# Interface mutations in a nanobody designed against a Legionella DUF2188 protein

The target was a DUF2188 domain-containing protein from Legionella.

Target sequence: MNTNDYHVVPNNKIGGSDVKREQASRASRHFETQQKAIDAARKMSRRERTELFIHGMDGKILRRDSHGHDPVSSKG

Starting nanobody (both chains numbered sequentially): QVQLVESGGGLVQPGRSLRLSCAASGYISRILYSAWYRQAPGKQRELVASILFDGETYYADSVKGRFTISRDNGKNTVYLQMNSLKPEDTAVYYCNVNGNDYWGQGTQVTVSS

Here is the predicted structure of the unmutated complex.
């Protein structure tokens, strides 16, 4: 079973960040800021029940948002 | 659980080349981020190069133009081609996948006359 998760990756050439899918080649969408990219990717990730990975400037995975499901303790 | 096996290190003269390999096994169905780090005696482990699932790469300034990170599509193997080696490249080299806290034993690279 293939998961086609969302990734927010900095764009070192033009600034901002791109939203990319693991299995959808050339389907990236560019956003002026990381936060705008995260907001868009989070909506899509939650709708499709995938994970969302946020990457740093060197590609390292900085954050993982699992499934887009609301966890039991989401209100804290 | 993940197992990482680094190989390809050795003793070489300055200016020569080495190619390091990292085989990842265990519960790794997908490699989203791969990296090579190195650690010289008395120093902290430092990032050398990384590569994302879509092929984008990053290099430390000290190795740009000399080292190339790559991976096999469909295999859990990551490579580091090291050209024009210098004595300051002497270190134990470690790979990392997906930023996990699992590390192999590393492979020693020694660059000396």
């Amino acid at each position: 079973m293939n998961t086609n998760d969302y990734h927010v990756v900095p764009n070192n050439k033009i600034g901002g960040s791109d939203v990319k899918r693991e299995q959808a080649s050339r389907a990236s969408r560019h956003f002026e800021t990381q936060q705008k990219a995260i907001d868009a990717a989070r909506k899509m990730s939650r709708r499709e029940r995938t994970e969302l990975f946020i990457h740093g400037m060197d590609g390292k995975i900085l954050r993982r948002d699992s499934h887009g499901h609301d966890p039991v303790s989401s209100k804290g | 659980q993940v197992q990482l096996v680094e190989s390809g290190g050795g003793l070489v003269q300055p200016g020569r080349s080495l190619r390091l390999s990292c085989a990842a096994s265990g519960y790794i169905s997908r490699i989203l981020y791969s990296a090579w780090y190195r650690q010289a005696p008395g120093k902290q482990r430092e990032l050398v190069a990384s590569i994302l699932f879509d092929g984008e790469t990053y290099y430390a300034d000290s190795v740009k133009g000399r080292f190339t990170i790559s991976r096999d599509n469909g295999k859990n193997t990551v490579y580091l081609q090291m050209n024009s080696l210098k004595p300051e490249d002497t270190a134990v080299y470690y790979c990392n996948v997906n930023g996990n806290d699992y590390w192999g034993q590393g492979t020693q690279v020694t660059v000396s006359s």

All structures and outcomes below are unverified predictions from a structural model, not measurements.

## 1. Position 53

The first variant changed F to W at position 53 in CDR2, where the phenylalanine lay against target H7 and E22. The mutation likely favored complex formation and was carried forward as the reference. W53 kept both contacts, reached target K20 and hydrogen-bonded to the target E22 backbone. The indole's larger surface and NH donor plausibly explained the gain.

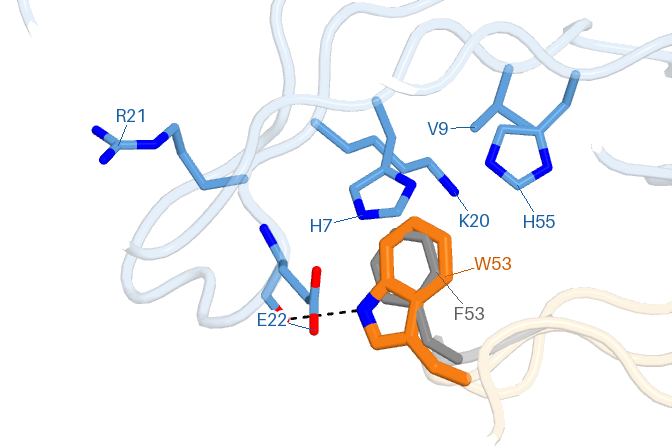
F to W at position 53 near target H7, K20 and E22, with the old side chain gray, the new one orange and target residues blue. These views use one predicted model apiece and draw its polar contacts as dashes; the description keeps to bonds found in a majority of the models.

## 2. Positions 53 and 58

This variant combined W to K at position 53 with Y to W at position 58, a CDR2 site resting on target D58. Together they gave a severely compromised predicted affinity. No reliable pose emerged, and either the lost indole at 53 or the added bulk at 58 could have been responsible.

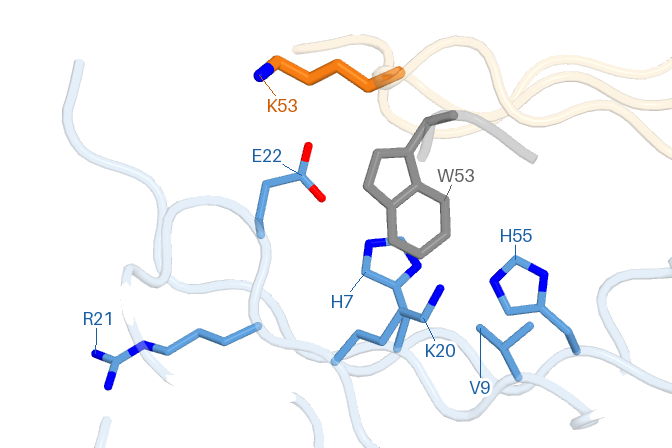
W to K at position 53 near target H7, K20 and E22.

## 3. Positions 54 and 56

D to N at position 54 and E to M at position 56 replaced two CDR2 acids, the first salt-bridged to target K20 and the second only grazing it. Bearing both, the binder was predicted to bind more strongly, and it became the reference. M56 packed against target V9 and K20, while N54 made little contact and W53 lost K20. Nonpolar packing may have outweighed the salt bridge.

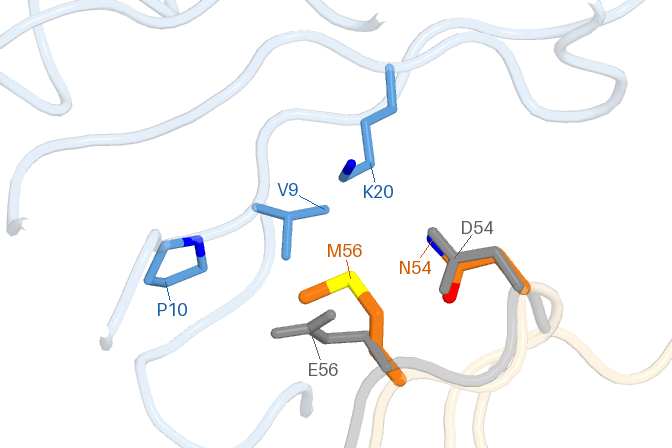
D to N at position 54 and E to M at position 56 near target V9, P10 and K20.

## 4. Position 56

M to V at position 56 shortened the side chain covering target V9 and K20. This was expected to lower affinity. V56 held no stable contact, and new contacts from binder L52 to target H55 and binder Y58 to the target P10 backbone did not compensate. Valine was probably too short to reach the strand surface.

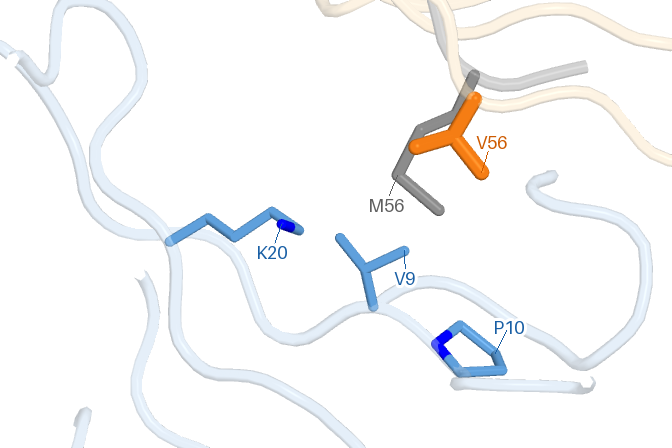
M to V at position 56 near target V9, P10 and K20.

## 5. Positions 33 and 58

Y to M at position 33 in CDR1 was paired with Y to D at position 58. The tyrosines had covered target G59, K60 and I61, and target M57, D58 and G59, respectively. The pair likely disfavored complex formation. M33 retained only G59, the new aspartate turned to target N12, and binder S50 lost its hydrogen bond to the target D58 backbone. Binder Y37 bonded there instead, but coverage of this target loop appeared thinner overall.

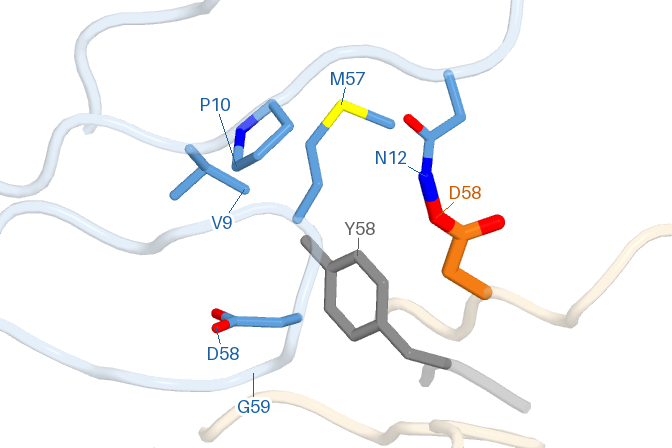
Y to D at position 58 near target N12, M57, D58 and G59.

## 6. Positions 54 and 99

N to Y at position 54 and G to S at position 99 in CDR3 replaced residues that only brushed target K20 and K60, respectively. Introduced together, they improved predicted affinity, and the variant became the reference. Y54 packed on target V9 and K20, while S99 met target K60 and I61 and hydrogen-bonded to the I61 backbone. Binder W53 regained K20, M56 shifted from target V9 to P10, and the binder T57 backbone bonded to target N12. Either newly filled site could have supplied the gain.

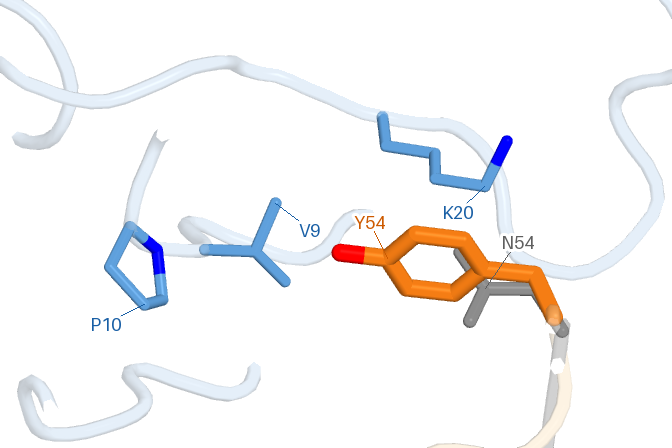
N to Y at position 54 near target V9, P10 and K20.

## 7. Positions 53 and 58

W to H at position 53 and Y to K at position 58 altered the rings against target H7, K20 and E22 and against target D58. With both, the binder was predicted to bind far less strongly. The model found no dependable pose, so a positive charge near target D58 apparently could not offset the lost aromatic surface.

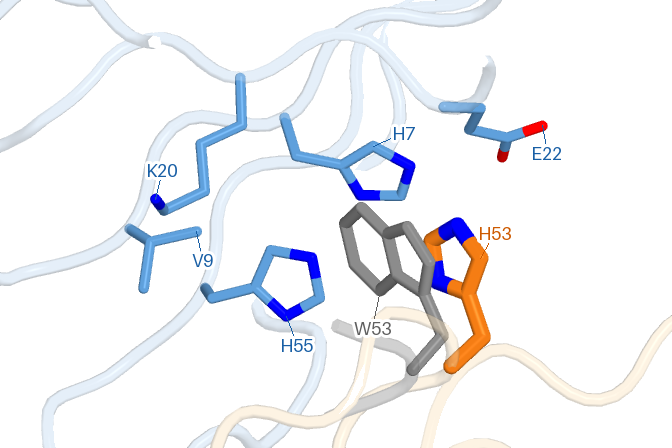
W to H at position 53 near target H7, K20 and E22.

## 8. Positions 53 and 58

The same two contact sites received W to F at position 53 and Y to N at position 58. These mutations were expected to lower affinity. Both new residues kept the packing partners, but phenylalanine could not hydrogen-bond to the target E22 backbone. This agreed with the first variant, although N58 may have contributed.

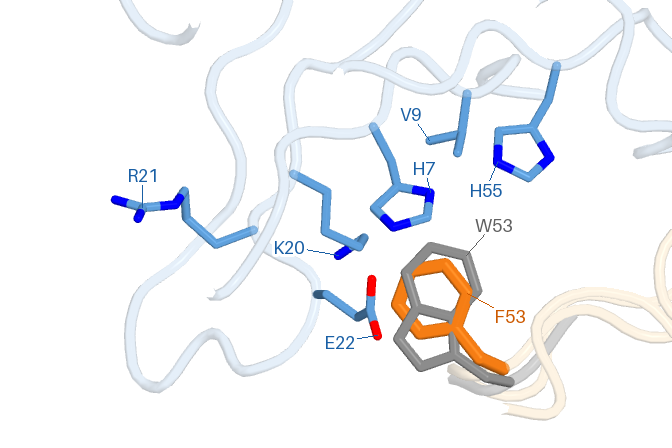
W to F at position 53 near target H7, K20 and E22.

## 9. Positions 30 and 99

R to K at position 30 in CDR1 accompanied S to Y at position 99. The arginine had formed salt bridges with target D5 and E22, and the serine had bonded to the target I61 backbone. The pair likely disfavored complex formation strongly. K30 kept E22 and reached target N2 and T3 but lost D5, while Y99 touched only target K60. Arginine's broad guanidinium may span two acids better, though the lost I61 bond could also have mattered.

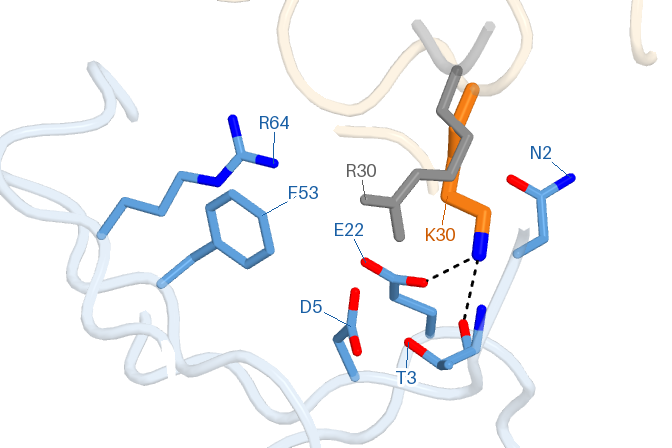
R to K at position 30 near target N2, T3, D5 and E22.

## 10. Positions 53 and 54

W to F at position 53 and Y to D at position 54 restored the starting residues, replacing rings that together covered target H7, V9, K20 and E22. The resulting predicted affinity was greatly compromised. D54 recovered the K20 salt bridge, but packing on V9 by this position, packing on K20 and the E22 backbone bond disappeared. Target K20 seemed better served by rings along its aliphatic stem than by an opposite charge.

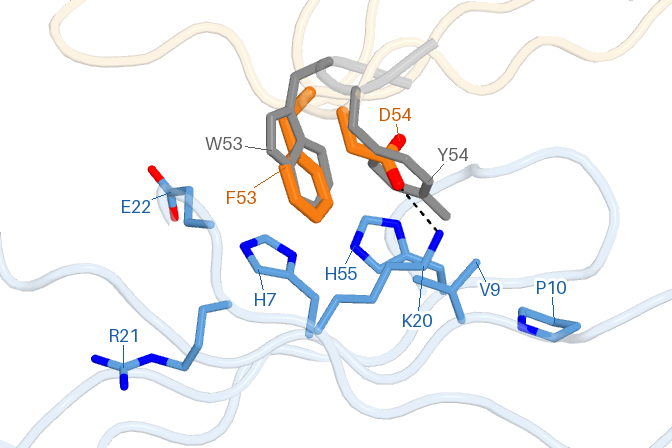
W to F at position 53 and Y to D at position 54 near target H7, V9, K20 and E22.

## 11. Positions 33 and 53

Y to H at position 33 and W to Y at position 53 changed the residues covering target G59 to I61 and target H7, K20 and E22. Bearing both, the binder was modelled to bind much less strongly. H33 lost I61, and Y53 lost K20 and the E22 backbone bond, suggesting that the smaller rings lacked reach.

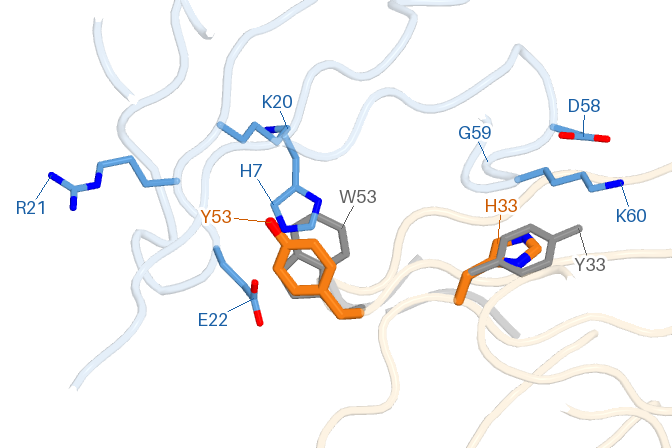
Y to H at position 33 and W to Y at position 53 near target H7, K20, E22, G59 and K60.

## 12. Positions 50 and 98

S to L at position 50 in CDR2 replaced a hydrogen bond partner of the target D58 backbone, and N to L at position 98 in CDR3 replaced a marginal contact with target I61. The mutations were expected to lower affinity sharply. L50 pressed on target G59 and K60, and L98 found no lasting partner. Binder L32 and Y33 also lost contacts, suggesting that bulk at 50 displaced the target loop.

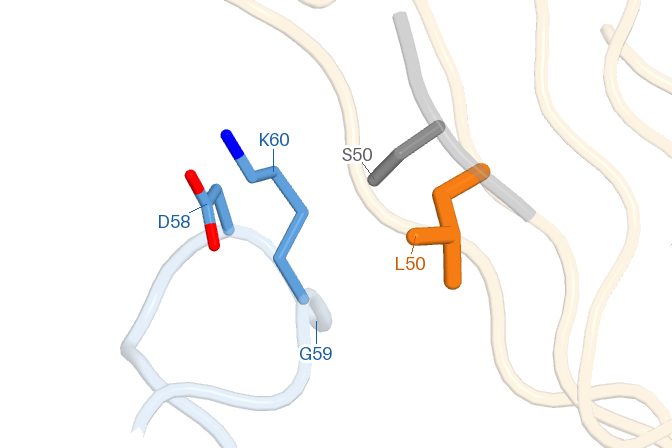
S to L at position 50 near target D58, G59 and K60.

## 13. Positions 32 and 52

This variant carried L to I at position 32 in CDR1 and L to I at position 52 in CDR2. The first leucine touched target H7, E22, F53 and I61, and the second target V9 and G59. The pair likely disfavored complex formation. I32 kept every partner whereas I52 lost V9, perhaps because isoleucine branches closer to the backbone.

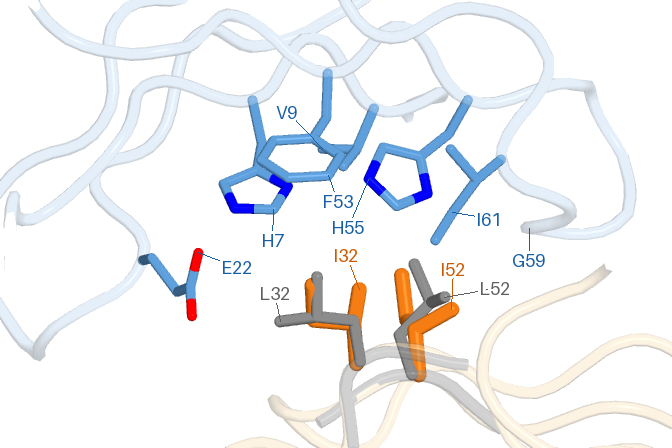
L to I at positions 32 and 52 near target H7, V9, F53, G59 and I61.

## 14. Positions 30 and 33

R to I at position 30 removed the charge bridging target D5 and E22, and Y to F at position 33 removed the hydroxyl from the ring over target G59 to I61. Together they severely compromised predicted affinity. No credible pose remained. The lost charge was the more drastic change, but neither mutation was tested alone.

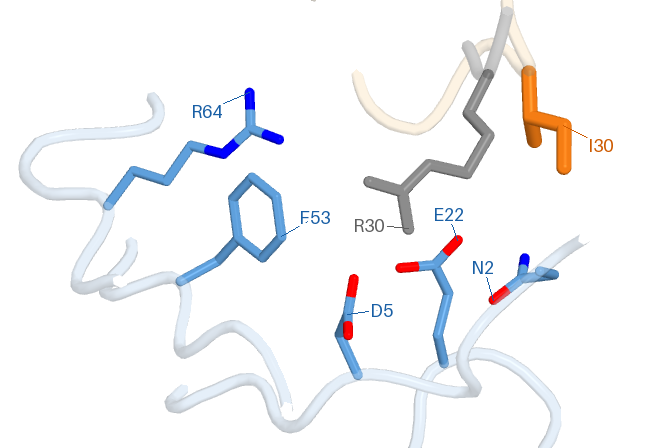
R to I at position 30, superimposed on the reference pose, near target D5, E22 and R64.

## 15. Positions 54 and 98

Y to H at position 54 and N to R at position 98 replaced residues lying on target V9 and K20 and just touching target I61. With both, the binder was predicted to bind far more weakly. The pose was too uncertain to supply an explanation, although repulsion between R98 and nearby target R64 was conceivable.

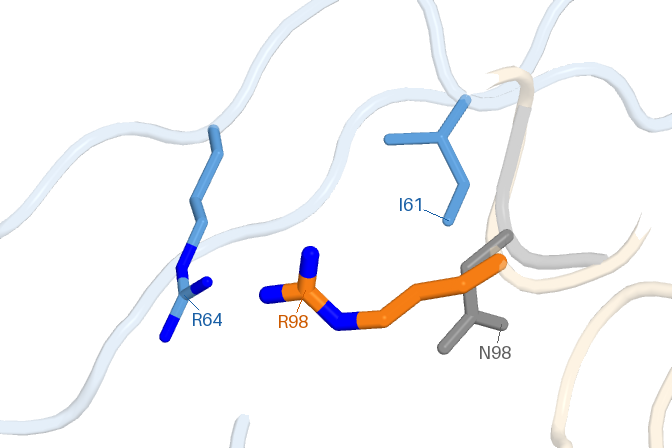
N to R at position 98, superimposed on the reference pose, near target I61 and R64.

## 16. Positions 33 and 54

Y to N at position 33 and Y to Q at position 54 put amides in place of the rings on target G59 to I61 and on target V9 and K20. This was expected to lower affinity greatly. N33 and Q54 bonded to the backbones of target G59 and R21, respectively, but these bonds apparently could not replace the packing.

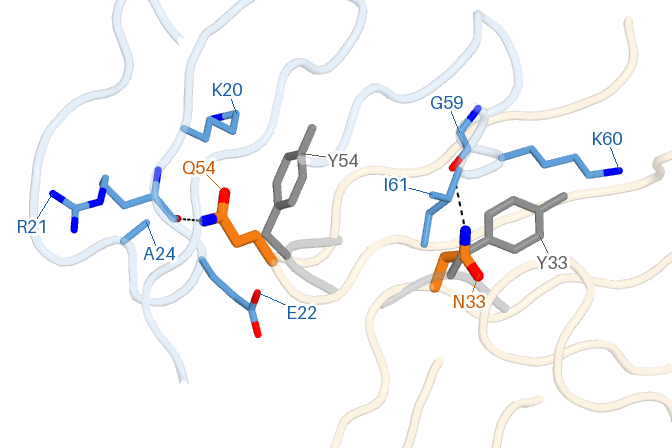
Y to N at position 33 and Y to Q at position 54 near target K20, R21, G59, K60 and I61.

## 17. Positions 30 and 33

R to N at position 30 and Y to Q at position 33 again altered the partners of target D5 and E22 and of target G59 to I61. The pair likely disfavored complex formation by a wide margin. N30 offered only a hydrogen bond to E22, and Q33 touched only G59. Lost charge pairing and lost ring contact may both have contributed.

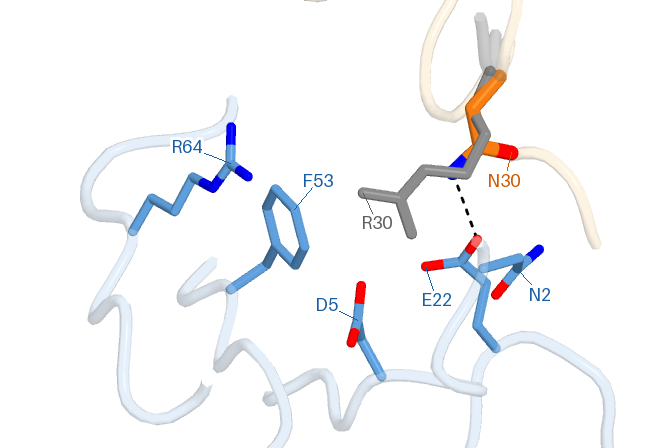
R to N at position 30 near target D5, E22 and R64.

## 18. Position 58

Y to H at position 58 changed the ring resting on target D58. Predicted affinity was essentially conserved, and the reference was retained. H58 made the same contact, suggesting that a smaller ring sufficed.

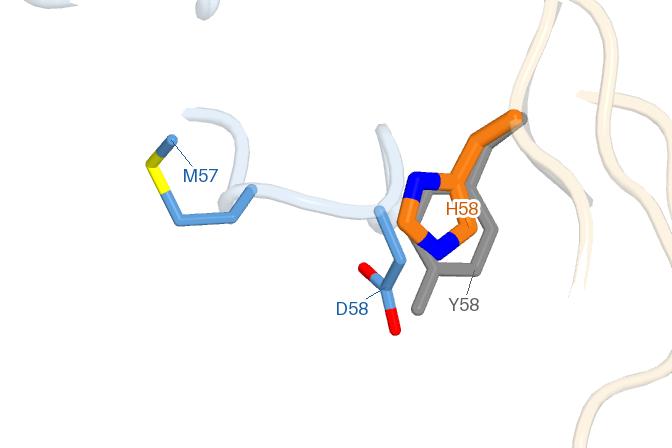
Y to H at position 58 near target M57 and D58.

## 19. Position 54

Y to F at position 54 removed the hydroxyl from the ring on target V9 and K20. The binder was predicted to bind with about unchanged strength, and the reference stood. F54 kept both contacts, although the bond from binder T57 to target N12 was lost. Neither that bond nor the hydroxyl appeared essential.

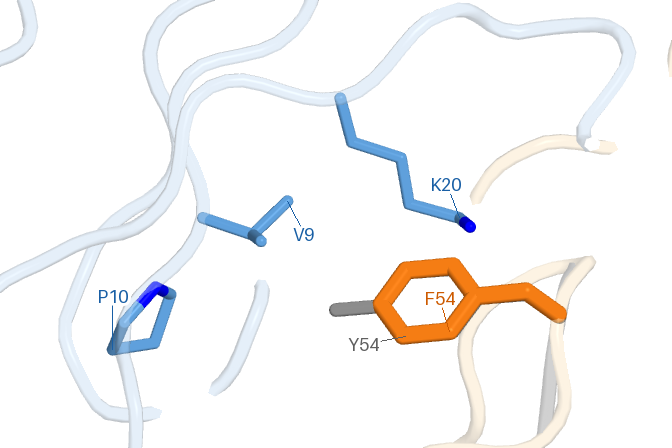
Y to F at position 54 near target V9, P10 and K20.

## Final design and target preferences

Variant 6 was the best overall, with a confidently modelled interface and far better predicted binding than the start. It carried F to W at position 53, D to Y at position 54, E to M at position 56 and G to S at position 99.

Final sequence: QVQLVESGGGLVQPGRSLRLSCAASGYISRILYSAWYRQAPGKQRELVASILWYGMTYYADSVKGRFTISRDNGKNTVYLQMNSLKPEDTAVYYCNVNSNDYWGQGTQVTVSS

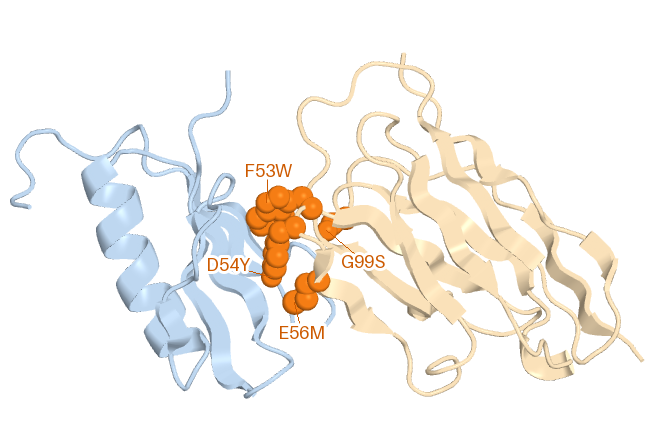
The final complex, with the target pale blue, the binder pale orange and side chains differing from the start as orange spheres.

The predictions favored covering the target's H7, V9, P10 and K20 strand surface with large side chains: tryptophan at binder position 53, tyrosine or phenylalanine at 54, and methionine at 56. Along the target loop from D58 to I61, they favored tyrosine at 33, tyrosine or histidine at 58, and small serines at 50 and 99 that bonded to the backbone. Arginine at 30 paired with target D5 and E22, and leucines at 32 and 52 completed the packing.

The predictions argued against smaller residues at 33, 53 and 56, bulk at 50, loss of arginine at 30, and trading the ring at 54 for a salt bridge to target K20. Only the preferences at 53, 54, 56 and 58 had support from single mutations; the others were inferred from pairs.